# Designing a nanobody against a DUF4406 domain-containing protein

Target, a DUF4406 domain-containing protein: MSKTIFISQPMGGLSDEQVLQERTAAISKAKALLGEDVAPLETFFDDFGPAAKPLDYLARSIEFLAKADVAIFAPGWKNARGCRIEHQCAEDYGIPVMEV

Starting nanobody, numbered sequentially along its chain: EVQLVESGGGLVKPGGSLRLSCAASGFRFSLRRMAWFRQAPGKEREFVSAIDVDLIIFYADSVKGRFTISRDNAKNSLYLQMNSLRAEDTAVYYCARGSGGLVKLSESYFDYWGQGTLVTVSS

Here is the predicted structure of the unmutated complex.
Amino acid sequence: MSKTIFISQPMGGLSDEQVLQERTAAISKAKALLGEDVAPLETFFDDFGPAAKPLDYLARSIEFLAKADVAIFAPGWKNARGCRIEHQCAEDYGIPVMEV
Amino acid sequence: EVQLVESGGGLVKPGGSLRLSCAASGFRFSLRRMAWFRQAPGKEREFVSAIDVDLIIFYADSVKGRFTISRDNAKNSLYLQMNSLRAEDTAVYYCARGSGGLVKLSESYFDYWGQGTLVTVSS
Repeated sequence: MSKTIFISQPMGGLSDEQVLQERTAAISKAKALLGEDVAPLETFFDDFGPAAKPLDYLARSIEFLAKADVAIFAPGWKNARGCRIEHQCAEDYGIPVMEV
Repeated sequence: EVQLVESGGGLVKPGGSLRLSCAASGFRFSLRRMAWFRQAPGKEREFVSAIDVDLIIFYADSVKGRFTISRDNAKNSLYLQMNSLRAEDTAVYYCARGSGGLVKLSESYFDYWGQGTLVTVSS
């Protein structure tokens, strides 16, 4: 079975096309570094209601991080609050981290 | 409001071809896995094909080599080109949207469904 990967990437101020381009680049690098097929988790949460808070989105993101074999951190992740928290969670809870 | 509207079903002879379309609205189509399922009379709904956000494609063994799934993110549309149709392909075909997270192909990983379009393959 291919490895399940969680992709942590900055999304603020980016179009859906730009987000997908960054994701594709991260997947390509992850495949190369792991030397095997990967199964990326789909972490695009657009079905929250109008009362949802940024923390609700992060909570769902961390739920999916827990299912990953490897967490992949895209360029610029240090500048995104959610990515920094996801990175800390991966390190503290023993999910392998790969910065690409 | 999420909507998925299938079209293109009809009556076709064995060996023929048909192209199904699914028009999507009410969500960010390019960011969701999309799939086709089908349900023959008296049977459970079964997976046919899926295409994810990364354009990775999955087919049921029974349709590999005969069916081709595709998506057009600019038109918010999902397609299924069905070639070399057989009587066993007779079913209502459903467009479905993935619920996110794990890319799994069972019904429980899809959260919205169209009303379906009937494909009948008959002499």

Every structure and outcome here comes from comparing computed models of the complex, and none is measured.

## Contacts across the three binding loops

Q: How does binding respond to the nanobody mutations L to K at position 31 and D to E at position 52?

A: Predicted binding is impaired, so the start remains the working design. In CDR1, L31 rests against target D16, L20 and F44, while D52 in CDR2 sits near the like-charged target E42. The candidate cannot be placed reliably, but lysine plausibly suits the partly oily patch poorly, and glutamate retains the negative charge.

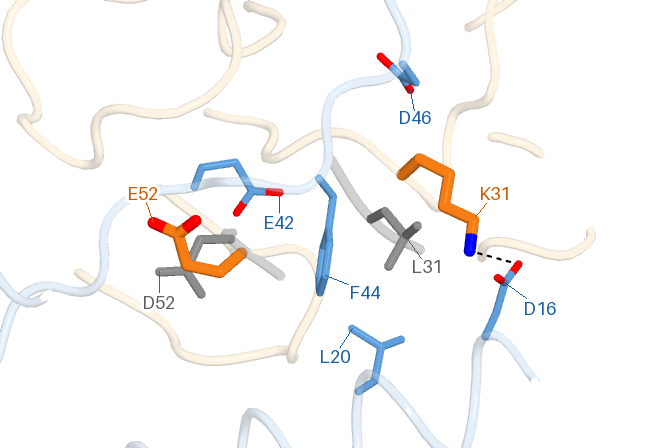
L to K at position 31 and D to E at position 52 (old side chains gray, new orange), with target D16, L20, E42 and F44 (blue). These views use one predicted model apiece and draw its polar contacts as dashes; only those that persist from model to model count as bonds in the text.

Q: Does L to N at position 102 make a weaker binder?

A: Yes, it is predicted to be weaker. L102 in CDR3 lies against target L41. The new pose is uncertain, but polar asparagine is probably a poor partner for that leucine.

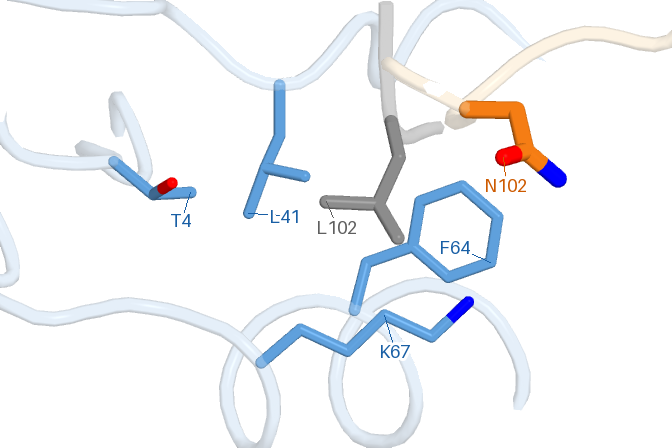
L to N at position 102, with target L41, F64 and K67.

Q: Is binding preserved, improved or reduced by L to F at position 31, R to K at position 97 and G to R at position 101?

A: Reduced, as modelled, with no dependable pose. Binder G101 had made a backbone-to-backbone hydrogen bond with target E42, while R97, also in CDR3, had no lasting contact. Added bulk at 31 or 101 could interfere, though no mutation is isolated.

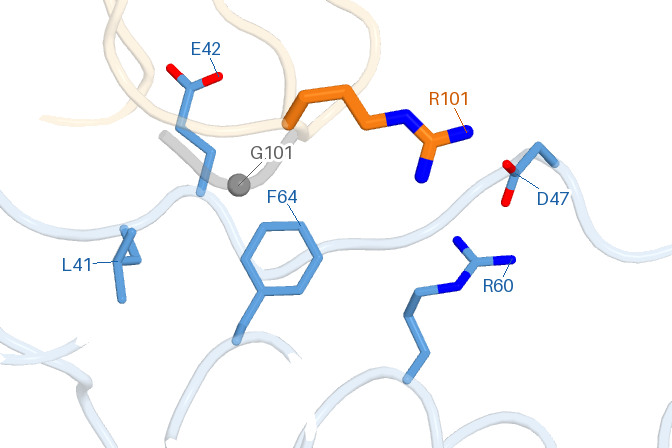
G to R at position 101, with target L41, E42 and F64.

## CDR2

Q: Which tag fits D to E at position 54: better, worse or tie?

A: Worse, by prediction. Binder D54 forms a salt bridge with target R23 and leans on I27. Glutamate keeps the charge yet yields no reliable pose, suggesting that length matters too.

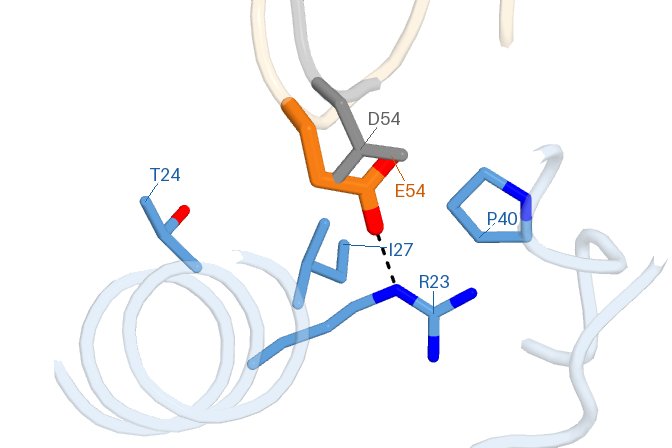
D to E at position 54, with target R23 and I27.

Q: Is D to T at position 52 harmful or helpful to the complex?

A: Helpful, by a large predicted margin, and this becomes the working design. Small, neutral threonine only brushes target E42, which probably relieves the repulsion between two acids. Nearby, binder V53 gains a backbone hydrogen bond to target E42 and contact with F44, and binder D54 reaches target P40.

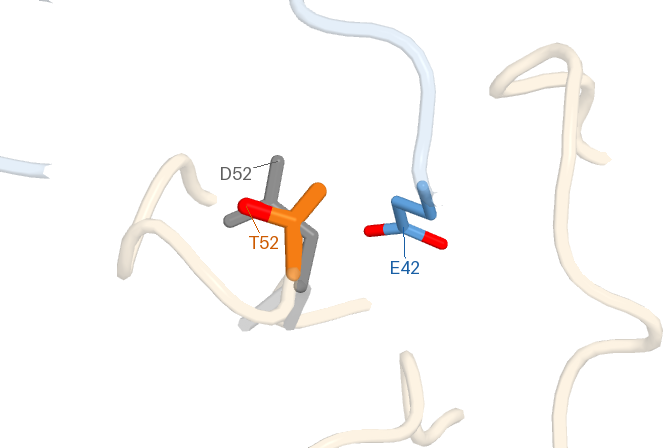
D to T at position 52, with target E42.

Q: Is T to Y at position 52 an upgrade over the working design?

A: No, it is a steep predicted downgrade. The complex no longer settles into a trustworthy pose. Tyrosine is also neutral, so its ring may simply be too large for the space beside target E42.

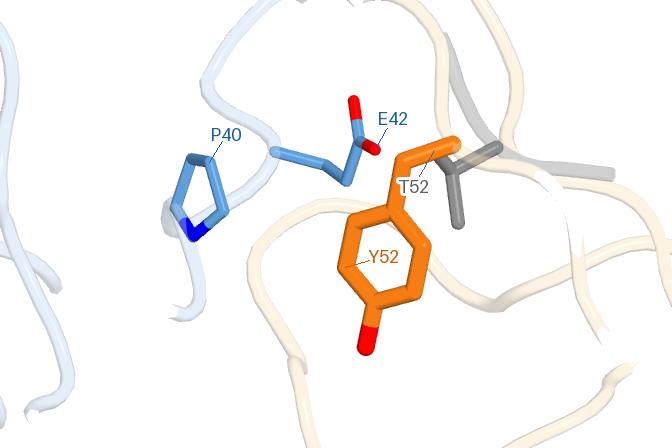
T to Y at position 52, with target P40 and E42.

## CDR3 and the hydrophobic patches

Q: What does L to Y at position 102 do to binding?

A: Predicted binding is essentially unchanged, so leucine stays. Both side chains lie against target L41 and K67, suggesting that an aromatic ring can supply similar packing here.

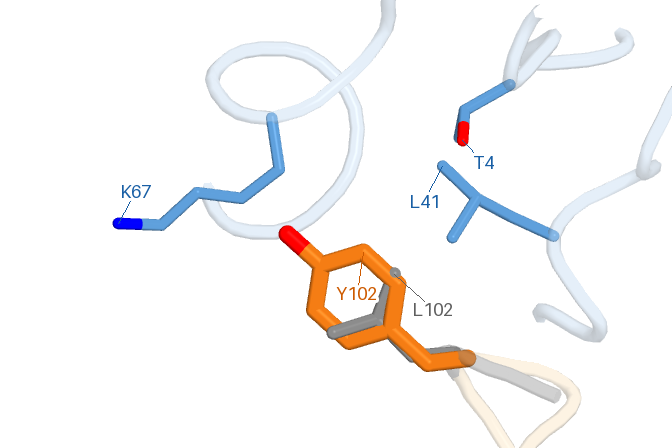
L to Y at position 102, with target L41 and K67.

Q: Do I to T at position 57, G to S at position 100 and L to P at position 102 weaken binding?

A: No, predicted binding is stronger, and all three are carried forward. Binder G100 only grazed target E42, whereas S100 sits against target F45. Binder P102 keeps target L41 and K67 and adds F64, a plausible match for its nonpolar ring. Position 57 in CDR2 has no steady contact either way, and binder V53 loses target F44. This candidate alone cannot apportion the credit.

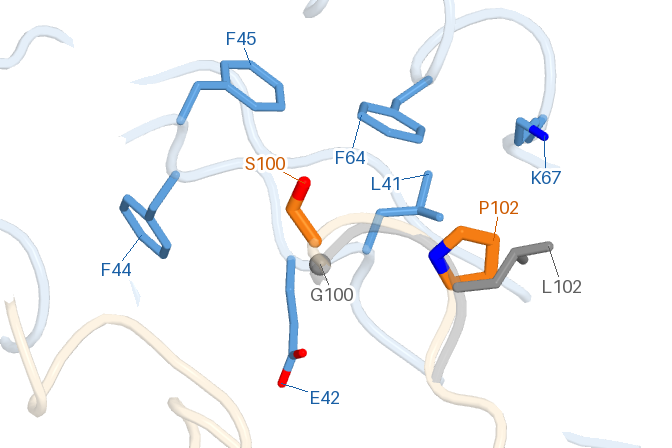
L to P at position 102 and G to S at position 100, with target L41, F45, F64 and K67.

Q: Is binding preserved, improved or reduced following L to A at position 31?

A: Greatly reduced, in the prediction. Alanine keeps target F44 but loses D16 and L20, apparently too short to span the patch. Packing is also lost between binder D54 and target R23, and between binder P102 and target K67.

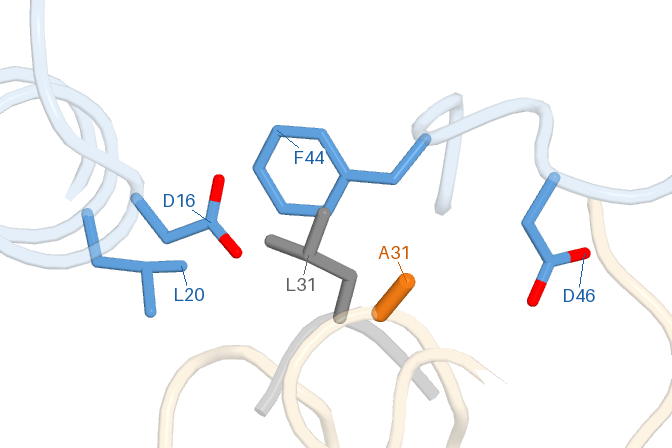
L to A at position 31, with target D16, L20 and F44.

Q: Is E to A at position 107 better, worse or a tie?

A: A predicted tie, so the mutation is not kept. Neither residue at this CDR3 position engages the target steadily, which may be why its charge matters little.

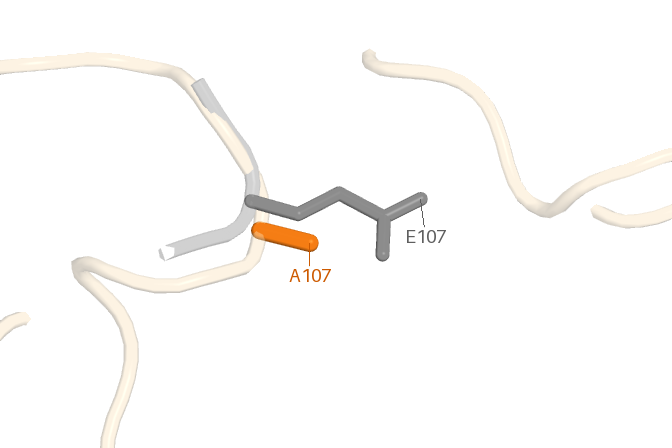
E to A at position 107, with no target residue near enough to draw.

Q: Is S to G at position 100 harmful or helpful?

A: Harmful, as computed. Glycine trades packing against target F45 for a glancing touch on E42, and binder D111 comes near the like-charged target D47. This lone reversal indicates that S100 contributes in its own right.

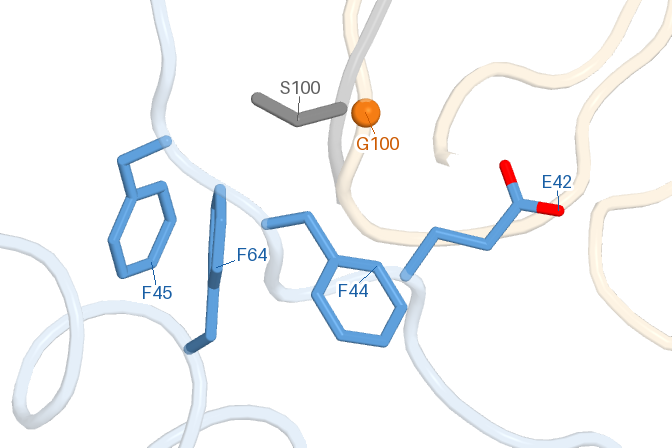
S to G at position 100, with target E42 and F45.

## CDR2 and CDR3

Q: Are L to G at position 55, P to Y at position 102 and V to T at position 103 an upgrade?

A: No, they are a predicted downgrade. Binder Y102 holds target F64 and K67 but loses L41, and binder D54 approaches the like-charged target E42. Position 103 keeps its contact with E42, while position 55 has no stable partner before or after. Tyrosine matched leucine at 102 earlier, so it cannot simply take the blame.

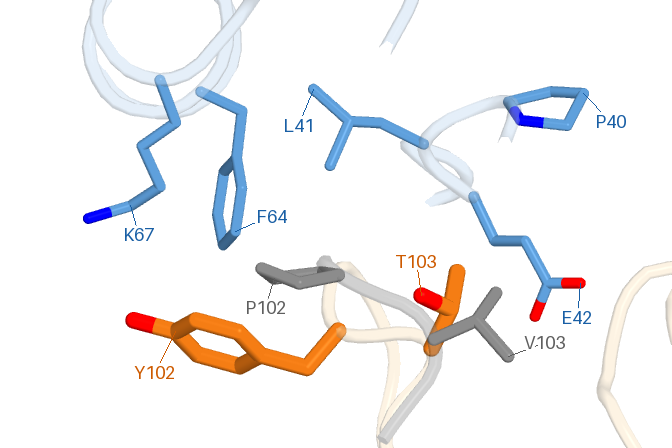
P to Y at position 102 and V to T at position 103, with target L41, E42, F64 and K67.

Q: How does binding fare with D to G at position 54 and S to R at position 99?

A: It is predicted to be severely impaired, with no reliable placement. Glycine has no side chain to bridge to target R23 or rest against I27 and P40. Binder S99 in CDR3 only skimmed target E42, and bulky arginine there may also contribute.

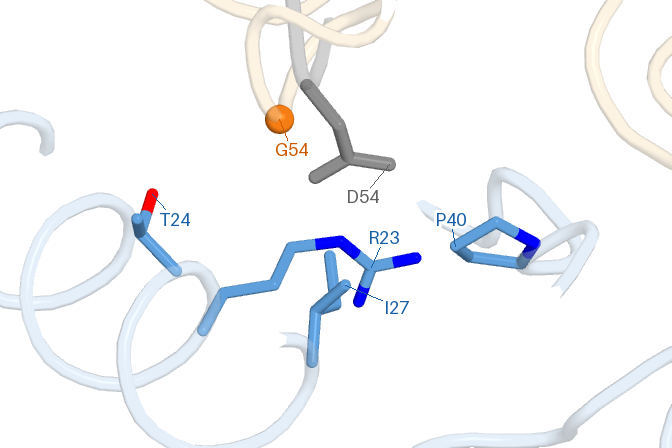
D to G at position 54, with target R23, I27 and P40.

Q: Do S to T at position 99 and K to L at position 104 make a weaker binder?

A: No, a stronger one is predicted, and both join the working design. Position 99 still only skims target E42, and position 104 in CDR3 has no persistent contact as either residue. The contacts do not explain the gain.

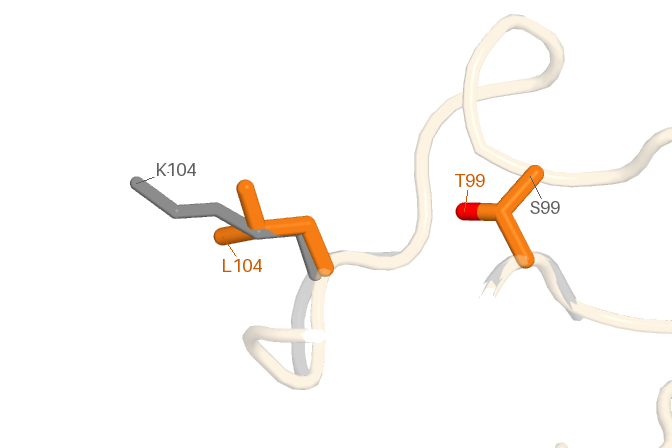
S to T at position 99 and K to L at position 104, with no target residue near enough to draw.

## CDR1 and the salt bridges

Q: Is binding preserved, improved or reduced by F to K at position 27, L to N at position 31 and P to Q at position 102?

A: Sharply reduced, as modelled, and the pose is uncertain. Binder F27 in CDR1 made only faint contact with target D46, but binder L31 and P102 each covered a largely hydrophobic patch. Polar replacements probably fit those patches badly, although their effects cannot be separated.

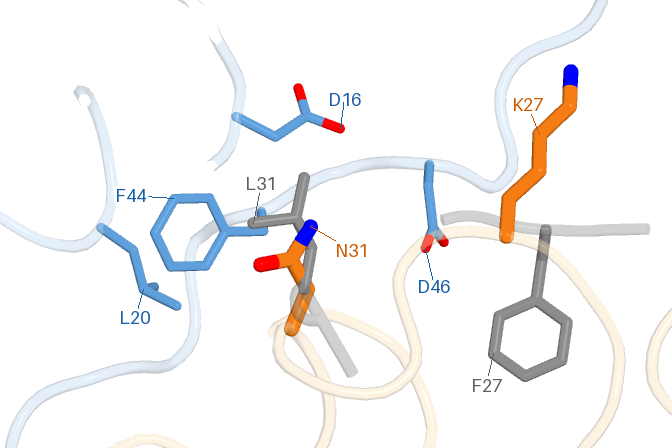
L to N at position 31 and F to K at position 27, with target D16, L20, F44 and D46.

Q: Which tag suits R to W at position 28: better, worse or tie?

A: Worse, by prediction. Binder R28 loses its salt bridge with target D16, and tryptophan instead lies against target D46 with a backbone hydrogen bond. Binder S30 gains a hydrogen bond to target D16 and binder R32 a salt bridge with target D47, but binder D111 also nears that acid. The new contacts apparently fail to compensate.

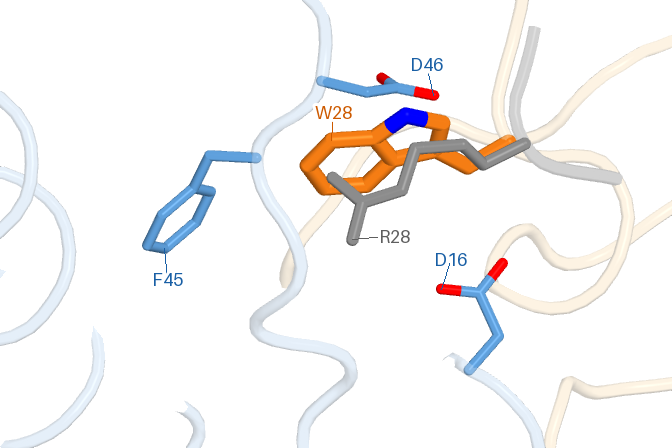
R to W at position 28, with target D16, F45 and D46.

Q: Is D to S at position 54 harmful or helpful?

A: Very harmful, as computed. Serine loses the salt bridge and scarcely reaches target R23 and I27, although binder V53 gains contact with target L20. Together with the glutamate and glycine candidates, this suggests that both aspartate's charge and its length matter.

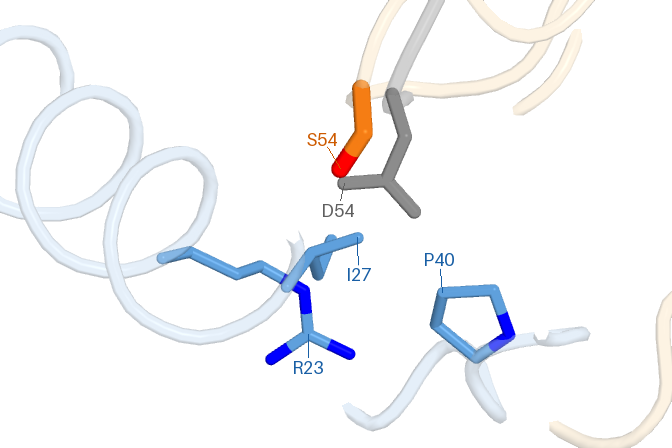
D to S at position 54, with target R23, I27 and P40.

Q: Are R to Q at position 28, L to V at position 31 and S to K at position 100 an upgrade?

A: No, they are a large predicted downgrade, with no settled pose. Glutamine cannot form the salt bridge with target D16, valine may fall short across target L20 and F44, and lysine may crowd target F45. Any of these could contribute.

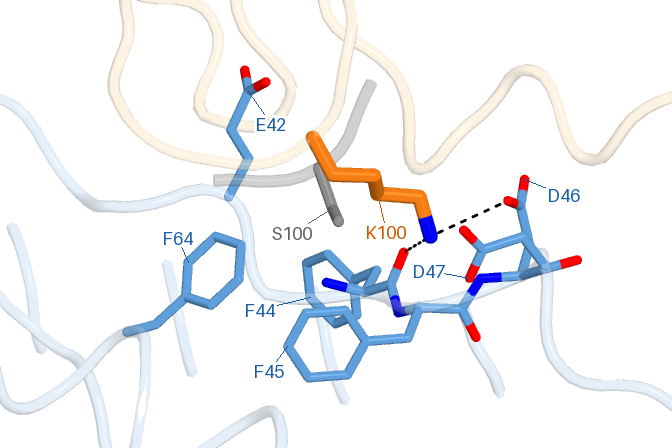
S to K at position 100, with target E42, F45 and D47.

## The whole interface

The best design, predicted to bind far better than the start, is: EVQLVESGGGLVKPGGSLRLSCAASGFRFSLRRMAWFRQAPGKEREFVSAITVDLITFYADSVKGRFTISRDNAKNSLYLQMNSLRAEDTAVYYCARGTSGPVLLSESYFDYWGQGTLVTVSS

It carries D to T at position 52, I to T at position 57, S to T at position 99, G to S at position 100, L to P at position 102 and K to L at position 104.

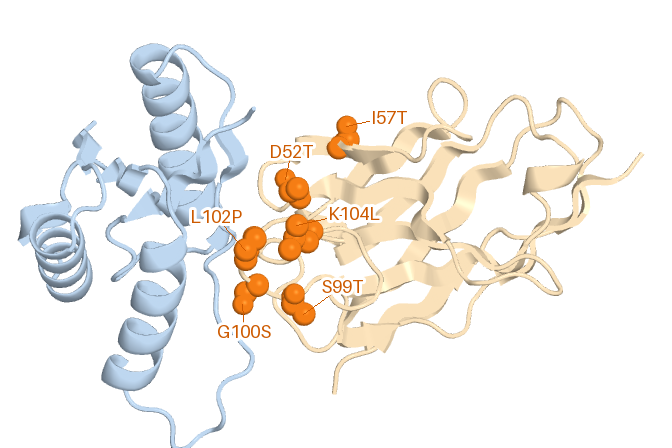
The final complex, with the target pale blue, the binder pale orange and side chains that differ from the start as orange spheres.

The predictions favor a small, neutral residue at binder position 52, beside target E42. That acid is a hub, forming a salt bridge with binder R33, hydrogen bonds with the backbone at binder V53 and G101, and packing contact with binder V103. Three more charge pairs accompany it: binder D54 with target R23, binder R28 with target D16, and binder R32 with target D46.

For packing, they favor leucine at 31 across target D16, L20 and F44, serine at 100 against target F45, and a largely nonpolar residue at 102 against target L41, F64 and K67. Binder P102, T57, T99 and L104 arrived in groups, so their individual value is unresolved.

The predictions argue against an acid or a large ring at 52, replacing aspartate at 54, shortening leucine at 31, glycine at 100, and giving up arginine at 28. Polar amides at 102 also look unfavorable, as do polar residues at 31, though those at 31 appear only in combination with other mutations.